# Sequence variants of a nanobody against a DsrE family protein

The target was a DsrE family protein from Oscillospiraceae: MRTIFHVSDSSKWELAIKNAIHMLNYGRDTKTDIVIEFMVNGPAVNPLNLHDETGEPVRAALQDLVKRGVNVAVSQNTLNHLGLGVKDIPSYAVVVLATALELTRRQGEGYAYIRP

The starting binder was a 122-residue nanobody: QVQLQESGGGLVQPGGSLRLSCAASGFTFSDSSMSWVRQAPGEGREWVSYIDNDAKIIYYARSVKGRFTIARDNVKNTLYLLMDSLKSDDTAVYYCARNRYGDMTMDALEHWGQGTQVTVSS

This is the structural model for those sequences.
Amino acid sequence: MRTIFHVSDSSKWELAIKNAIHMLNYGRDTKTDIVIEFMVNGPAVNPLNLHDETGEPVRAALQDLVKRGVNVAVSQNTLNHLGLGVKDIPSYAVVVLATALELTRRQGEGYAYIRP
Amino acid sequence: QVQLQESGGGLVQPGGSLRLSCAASGFTFSDSSMSWVRQAPGEGREWVSYIDNDAKIIYYARSVKGRFTIARDNVKNTLYLLMDSLKSDDTAVYYCARNRYGDMTMDALEHWGQGTQVTVSS
Repeated sequence: MRTIFHVSDSSKWELAIKNAIHMLNYGRDTKTDIVIEFMVNGPAVNPLNLHDETGEPVRAALQDLVKRGVNVAVSQNTLNHLGLGVKDIPSYAVVVLATALELTRRQGEGYAYIRP
Repeated sequence: QVQLQESGGGLVQPGGSLRLSCAASGFTFSDSSMSWVRQAPGEGREWVSYIDNDAKIIYYARSVKGRFTIARDNVKNTLYLLMDSLKSDDTAVYYCARNRYGDMTMDALEHWGQGTQVTVSS
């Protein structure tokens, strides 16, 4: 199973993270191969800013999910709008050119699209 | 009316242990995610730990992971923080707070208690 979560609203992080955990636990318990990517843009990028102390719970949760093989992609366009560079976000995050391009590419690779 | 009341703080030596409690009333505790936050003198508030409504999802700040344990009792409407291997850097006022639905950020923390003082000194 391959899934891309489109997270663009910071208030959706708890639900997105919980759903990803449930899917990973399902994969572990059923021996099913689970591939998950978070595609992050819009205001949902703000908790990933290393200088934003209020986002630490989101970053801690994402760090744990990355250790379980989850990919985190961040929109370059959103970083530009926020005045952030690659050095201002966690090292596990991969910068992609644009949200629409990444979502299109992954769906062409057989990823299911979920917007929380 | 939502109320959160922390207790169990005190003075301990380095390496000591404490258990903090947070008594909750005025809302459905078993439907809410909860957090512990601390504030040392002259510092901003620092997130310590998070627990979801049924204790299936738990996170810790890097500075306390492996030493602190968050727990909840949904029958008694009480949140706990078990603190082991305490260090001087753990000296702070500790608050429990309710997370707004769907938002794990500290900006989404609501209904703070008065706090309980933890002092770790030799």

The site was largely helical and drew on two stretches of the target. One ran from Ser10 to Asn25, with charged Glu14 and Lys18 beside hydrophobic Ile17 and Ile21. The other ran from Pro47 to Asp64, with a nonpolar patch around Pro57, Ala60 and Ala61.

In the starting model, binder Ser33 and Tyr50 hydrogen-bonded to target Glu14, and binder Asp52 formed a salt bridge with target Lys18. CDR2 and CDR3 each reached both stretches. From the binder's framework, Trp47 lay against target Glu56, Pro57 and Ala60, while Lys65 paired with target Asp64.

All structures and binding effects described here were computed, not measured. Numbering is sequential along each chain and follows no antibody scheme. Each trial was made on the best design so far, called the template.

## 1. Met106 to His

With Met106 to His in CDR3, the binder was predicted to fall far short of the template. The methionine had rested against target Thr54, and their backbones had shared a hydrogen bond. The variant could not be placed reliably on the target, so its contacts were unknown. A rigid, polar ring may have suited this spot less well than a flexible chain.

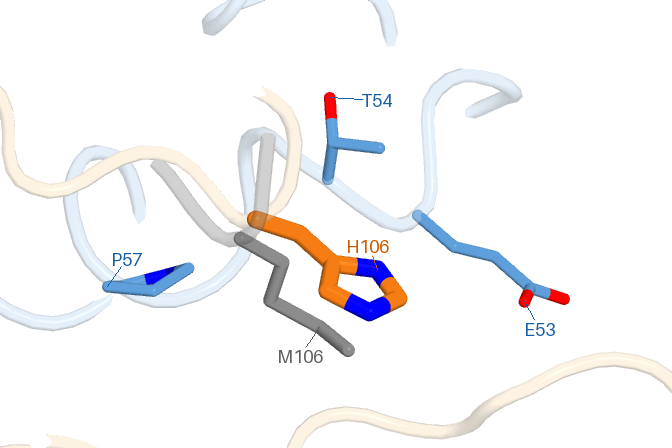
Met106 to His, with the old side chain in gray, the new one in orange, and target Glu53, Thr54 and Pro57 in blue. Dashes in these pictures mark polar contacts in a single prediction; the description keeps to bonds found in a majority of the models.

## 2. Tyr59 to Leu and Met104 to Asn

The variant combining Tyr59 to Leu in CDR2 with Met104 to Asn in CDR3 was predicted to bind far worse. Tyr59 had covered target Ala61 and Asp64, while Met104 had spanned the two stretches by touching target Glu14 and Pro57. No dependable complex emerged. Both edits took away nonpolar surface, which plausibly hurt, but their effects could not be separated.

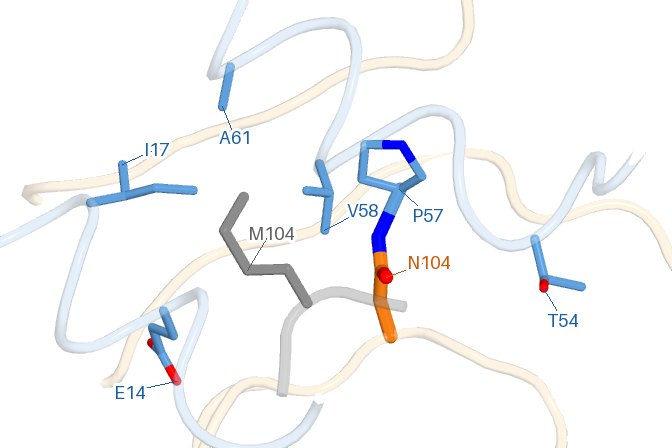
Met104 to Asn among target Glu14, Ile17, Thr54, Pro57, Val58 and Ala61.

## 3. Lys56 to Glu

What Lys56 to Glu in CDR2 did to predicted binding was improve it. The lysine had made no lasting contact with the target. The glutamate formed a salt bridge with target Lys18, and both packed against and hydrogen-bonded to target His22. The gain probably came from replacing a side chain that Lys18 would repel with one that could engage this helix. The variant became the template.

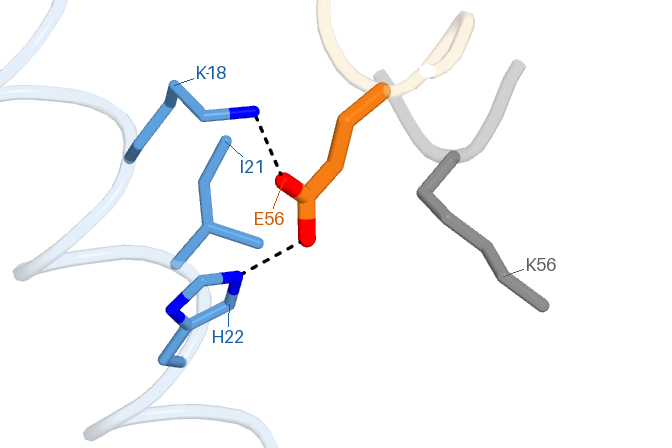
Lys56 to Glu beside target Lys18, Ile21 and His22.

## 4. Met104 to Phe and Met106 to Phe

With Met104 to Phe and Met106 to Phe in place, the modelled binder underperformed the template by a wide margin. Phe104 kept the methionine's contacts with target Glu14, Ile17, Pro57 and Val58 and added Ala61. Phe106 kept the packing and backbone bond to target Thr54 and also reached Glu53 and Pro57.

Elsewhere, binder Tyr50 gained packing against target Glu14 and binder Asp103 a backbone bond to target Ser11, while binder Tyr59 left target Ala60. These mostly richer contacts did not explain the result, although two bulky rings may have strained the loop.

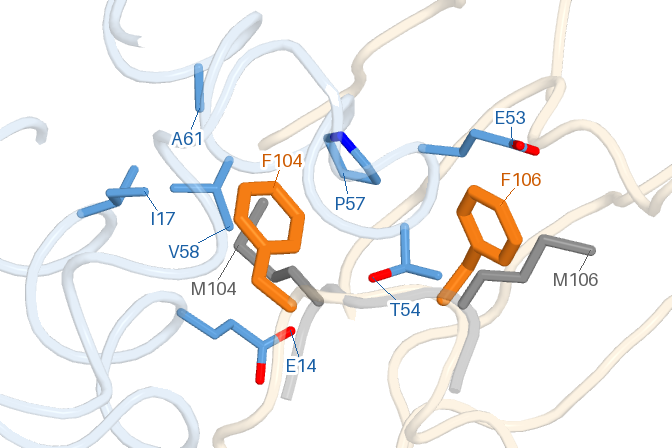
Met104 to Phe and Met106 to Phe with target Glu14, Ile17, Glu53, Thr54, Pro57, Val58 and Ala61.

## 5. Tyr59 to Lys

The Tyr59 to Lys variant bound far worse in the prediction. In the template, the tyrosine had lain across target Glu56, Pro57 and Ala60, whereas the variant had no well-defined position on the target. Despite the acidic residues nearby, a flexible, charged chain was presumably a poor substitute for a broad ring over proline and alanine.

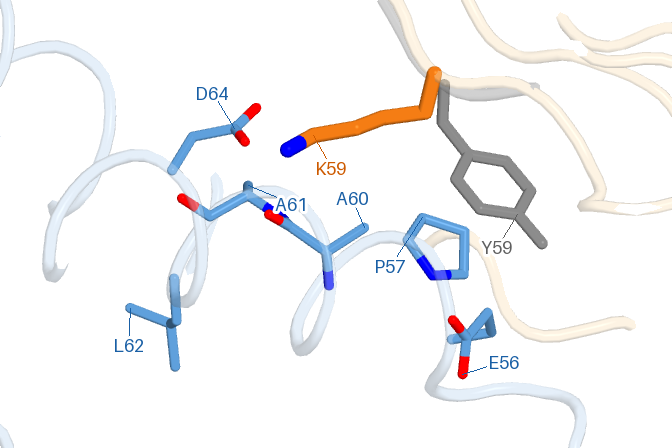
Tyr59 to Lys, superimposed on the template's pose, with target Glu56, Pro57, Ala60, Ala61, Leu62 and Asp64.

## 6. Gly102 to His and Met104 to Lys

The effect of Gly102 to His with Met104 to Lys was to reduce computed binding sharply. In CDR3, Gly102 had made a backbone-to-backbone hydrogen bond with target Glu14, and Met104 had sat among target Glu14, Ile17, Pro57 and Val58. The new complex was too uncertain to read. Burying a charge in that mostly hydrophobic spot was a likely cost, though the histidine could also have contributed.

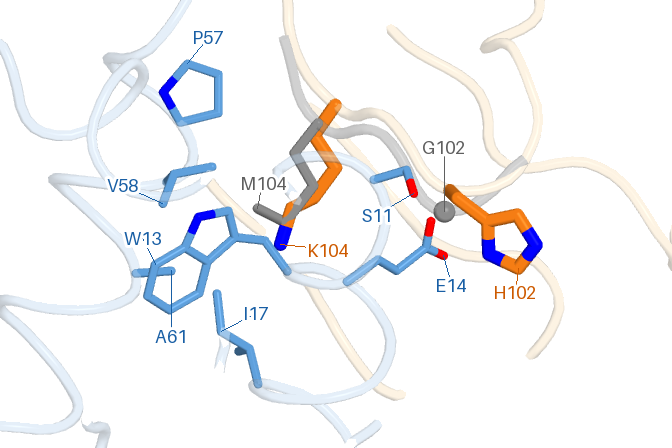
Gly102 to His and Met104 to Lys with target Ser11, Trp13, Glu14, Ile17, Pro57, Val58 and Ala61.

## 7. Ile57 to Asp and Met104 to Asp

Carrying Ile57 to Asp and Met104 to Asp, the binder was expected to trail the template badly. Ile57, in CDR2, had packed against target Ile17 and Lys18, and Met104 had also touched Ile17. No trustworthy pose was found. Carboxylates are costly to strip of water, so either could have been unwelcome on this nonpolar surface, even with Lys18 close by.

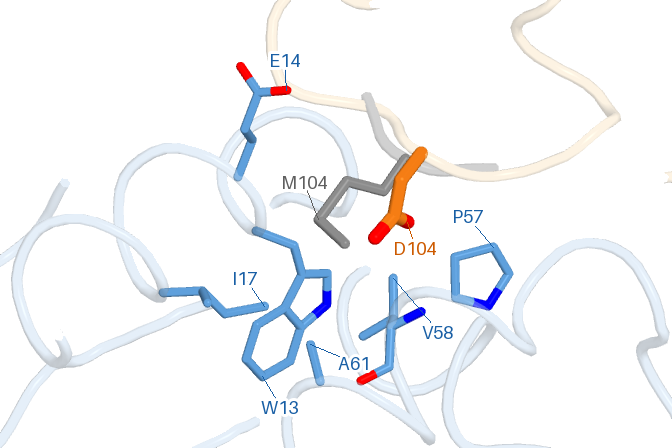
Met104 to Asp, superimposed on the template's pose, with target Trp13, Glu14, Ile17, Pro57, Val58 and Ala61.

## 8. Ile57 to Leu

The Ile57 to Leu variant was predicted to bind far better, and it became the template. Leucine touched the same target residues, Ile17 and Lys18, and the only addition was a hydrogen bond elsewhere, from binder Asp107 to target Thr54. That hardly accounted for so large a gain. Moving the branch one carbon away from the backbone may have let an equally hydrophobic side chain fit the helix more comfortably.

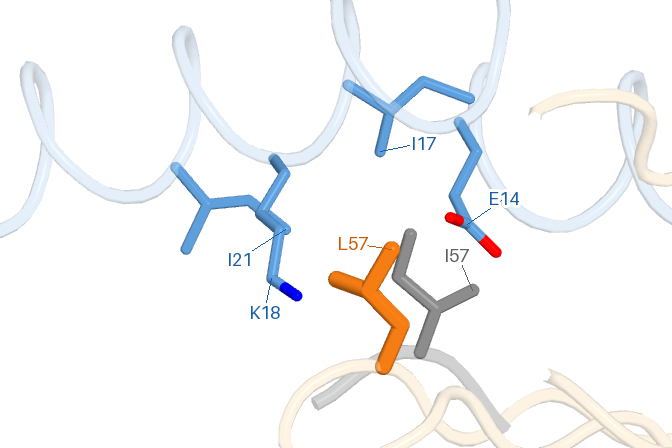
Ile57 to Leu beside target Glu14, Ile17, Lys18 and Ile21.

## 9. Leu57 to Ala

What Leu57 to Ala did to modelled binding was reduce it. Alanine gave up the packing against target Ile17 and Lys18 and only grazed Ile21. Binder Asp107 lost its hydrogen bond to target Thr54, although binder Tyr59 gained contact with target Asp64 and the Gly102 backbone gained a bond to target Glu14. A methyl group seemed too short to fill the space that leucine had occupied.

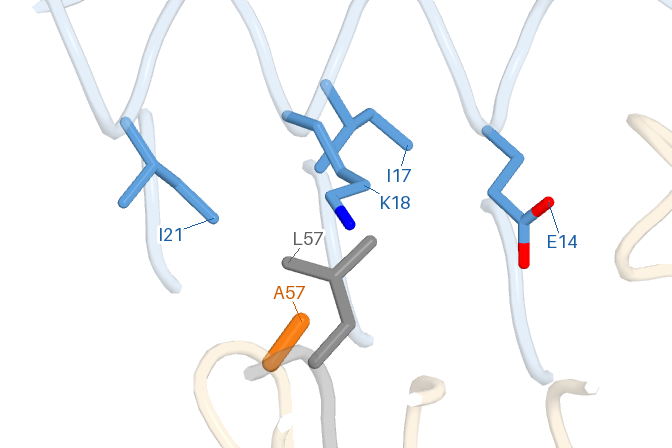
Leu57 to Ala beside target Glu14, Ile17, Lys18 and Ile21.

## 10. Glu56 to Ala

With Glu56 to Ala in place, the binder was predicted to underperform the template. The glutamate's salt bridge to target Lys18, hydrogen bond to His22 and packing against both disappeared, and alanine found no stable partner. Binder Asp54 also lost its salt bridge to target Lys18. Position 56 apparently benefited from a side chain that could reach the helix and sit against it.

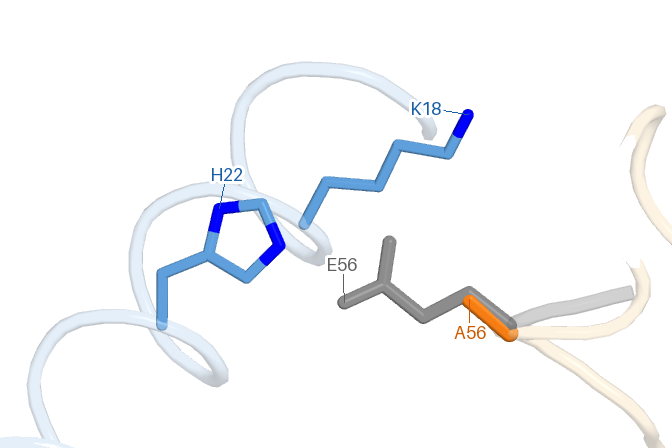
Glu56 to Ala in the binder, beside target Lys18 and His22.

## 11. Ser33 to Tyr

The Ser33 to Tyr variant, edited in CDR1, was computed to bind far worse. Serine's hydrogen bond to target Glu14 gave way to simple packing. Binder Asp54 lost its salt bridge to target Lys18, Leu57 its contact with target Ile17, and Asp107 its hydrogen bond to target Thr54. Such scattered losses suggested that the large ring had disturbed the seating of the other loops.

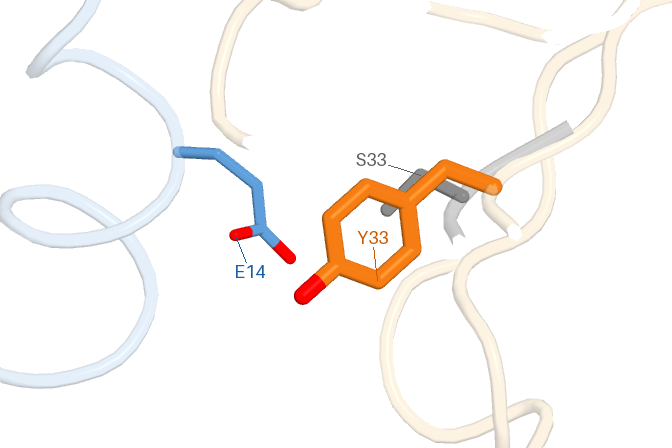
Ser33 to Tyr next to target Glu14.

## 12. Gly102 to Asn

Gly102 to Asn did essentially nothing to predicted binding, and the template kept its glycine. In this template, glycine only brushed the target from Ser10 to Glu14, and asparagine made just a glancing contact with Glu14. Binder Tyr50 and Met104 gained packing against target Glu14 and Val58, respectively, while binder Asp107 lost its hydrogen bond to target Thr54. There seemed to be room for a modest side chain, but no reward for it.

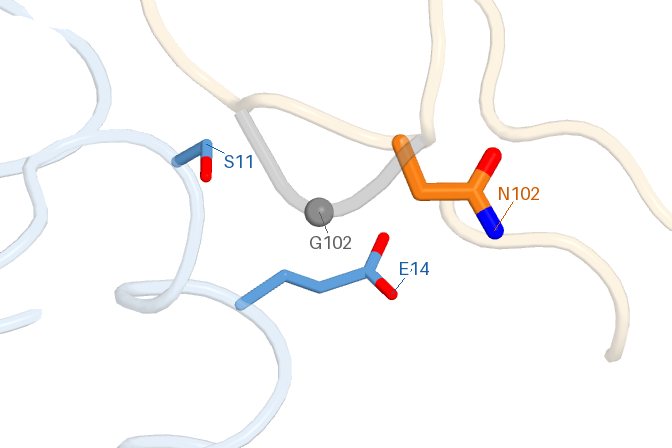
Gly102 to Asn near target Ser11 and Glu14.

## 13. Met106 to Arg and Asp107 to Asn

With Met106 to Arg and Asp107 to Asn in CDR3, the binder fell below the template in predicted binding. Both new residues preserved the packing and hydrogen bonds to target Thr54, and arginine added a salt bridge to target Glu53. The contacts therefore did not explain the decline. An exposed salt bridge often barely repays the loss of hydration, and either edit could have been responsible.

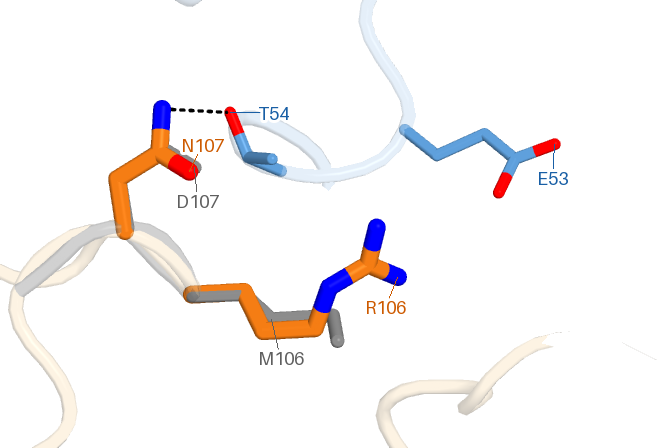
Met106 to Arg and Asp107 to Asn beside target Glu53 and Thr54.

## 14. Glu56 to Leu and Asp103 to Phe

The variant with Glu56 to Leu in CDR2 and Asp103 to Phe in CDR3 was predicted to bind better, and both edits entered the template. Leu56 gave up glutamate's salt bridge and hydrogen bond but still lay against target Lys18 and His22, and now Ile21 too. Phe103 extended the aspartate's contact with target Ser11 to Ser10.

Binder Leu57, Tyr59 and Thr105 gained packing against target Ile21, Asp64 and Thr54, respectively, while binder Asp107 lost its hydrogen bond to Thr54. Broader packing probably outweighed the lost polar bonds, though neither edit could be credited alone.

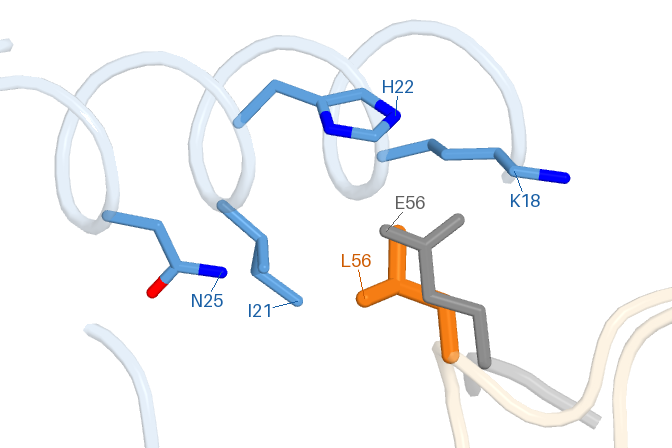
Glu56 to Leu in the binder, beside target Lys18, Ile21, His22 and Asn25.

## 15. Gly102 to Arg and Met106 to Gln

What Gly102 to Arg and Met106 to Gln did to computed binding was reduce it greatly. Gly102 had bonded to the backbone of target Glu14, and Met106 to that of target Thr54, against which it also packed. The variant settled into no credible arrangement. Arginine may have been too large for its spot, or glutamine too polar to replace methionine, and the trial could not distinguish the two.

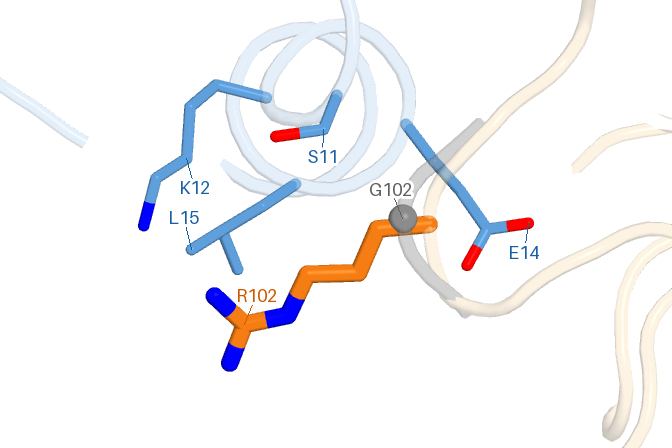
Gly102 to Arg near target Ser11, Lys12, Glu14 and Leu15.

## 16. Leu56 to Ile

With Leu56 to Ile in place, the binder was predicted to roughly match the template, which kept its leucine. Isoleucine held on to target Lys18 but not Ile21 or His22, and binder Leu57 also lost touch with target Ile21. Those outer contacts were apparently dispensable when a sizeable aliphatic side chain still lay against Lys18.

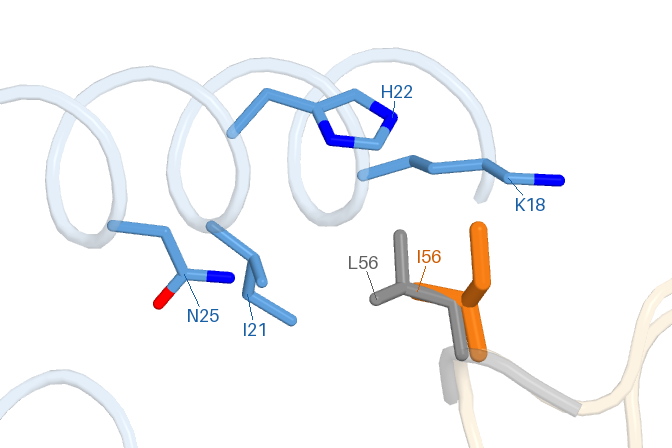
Leu56 to Ile beside target Lys18, Ile21, His22 and Asn25.

## The final design

The best design came from trial 14 and was predicted to bind far better than the start, with a confidently modelled interface. It carried Lys56 to Leu (by way of glutamate), Ile57 to Leu and Asp103 to Phe.

Its sequence was: QVQLQESGGGLVQPGGSLRLSCAASGFTFSDSSMSWVRQAPGEGREWVSYIDNDALLIYYARSVKGRFTIARDNVKNTLYLLMDSLKSDDTAVYYCARNRYGFMTMDALEHWGQGTQVTVSS

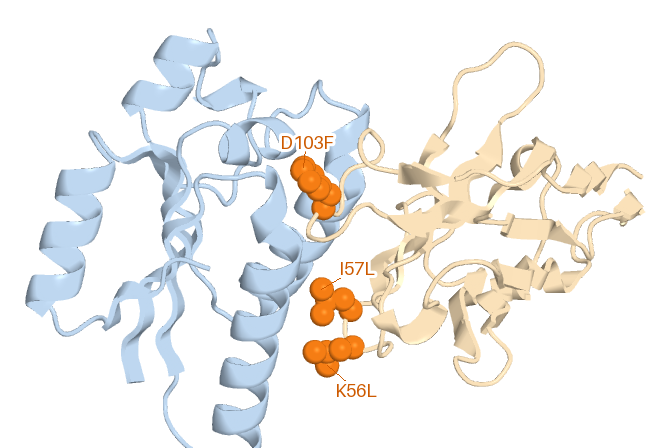
The whole final complex, with the target in pale blue, the binder in pale orange and the side chains that differ from the start as orange spheres.

## What this target wants from a binder

The predictions favored hydrophobic CDR2 packing along target Ile17, Lys18 and Ile21. At binder position 57, leucine beat both isoleucine and alanine. Position 56 was more permissive: glutamate beat lysine and alanine, while leucine and isoleucine served about equally alongside Phe103. Around this packing, the best model held target Glu14 with binder Ser33 and Tyr50, and target Lys18 with binder Asp52, Asn53 and Asp54.

Across the rest of the site, the predictions favored keeping the binder's aromatic Tyr59 over target Ala60 and Ala61, supported by framework Trp47 and Lys65. They also favored flexible, nonpolar methionines in CDR3, with Met104 between target Ile17 and Pro57 and Met106 against target Thr54, although Met104 was only ever changed together with another residue. Binder position 102 accepted glycine or asparagine.

The predictions argued against a bulky ring at binder position 33, lysine at 59 and histidine at 106, and, less certainly, against charged, polar or aromatic replacements at 104. Extra contacts, even a new salt bridge, did not by themselves mean better predicted binding.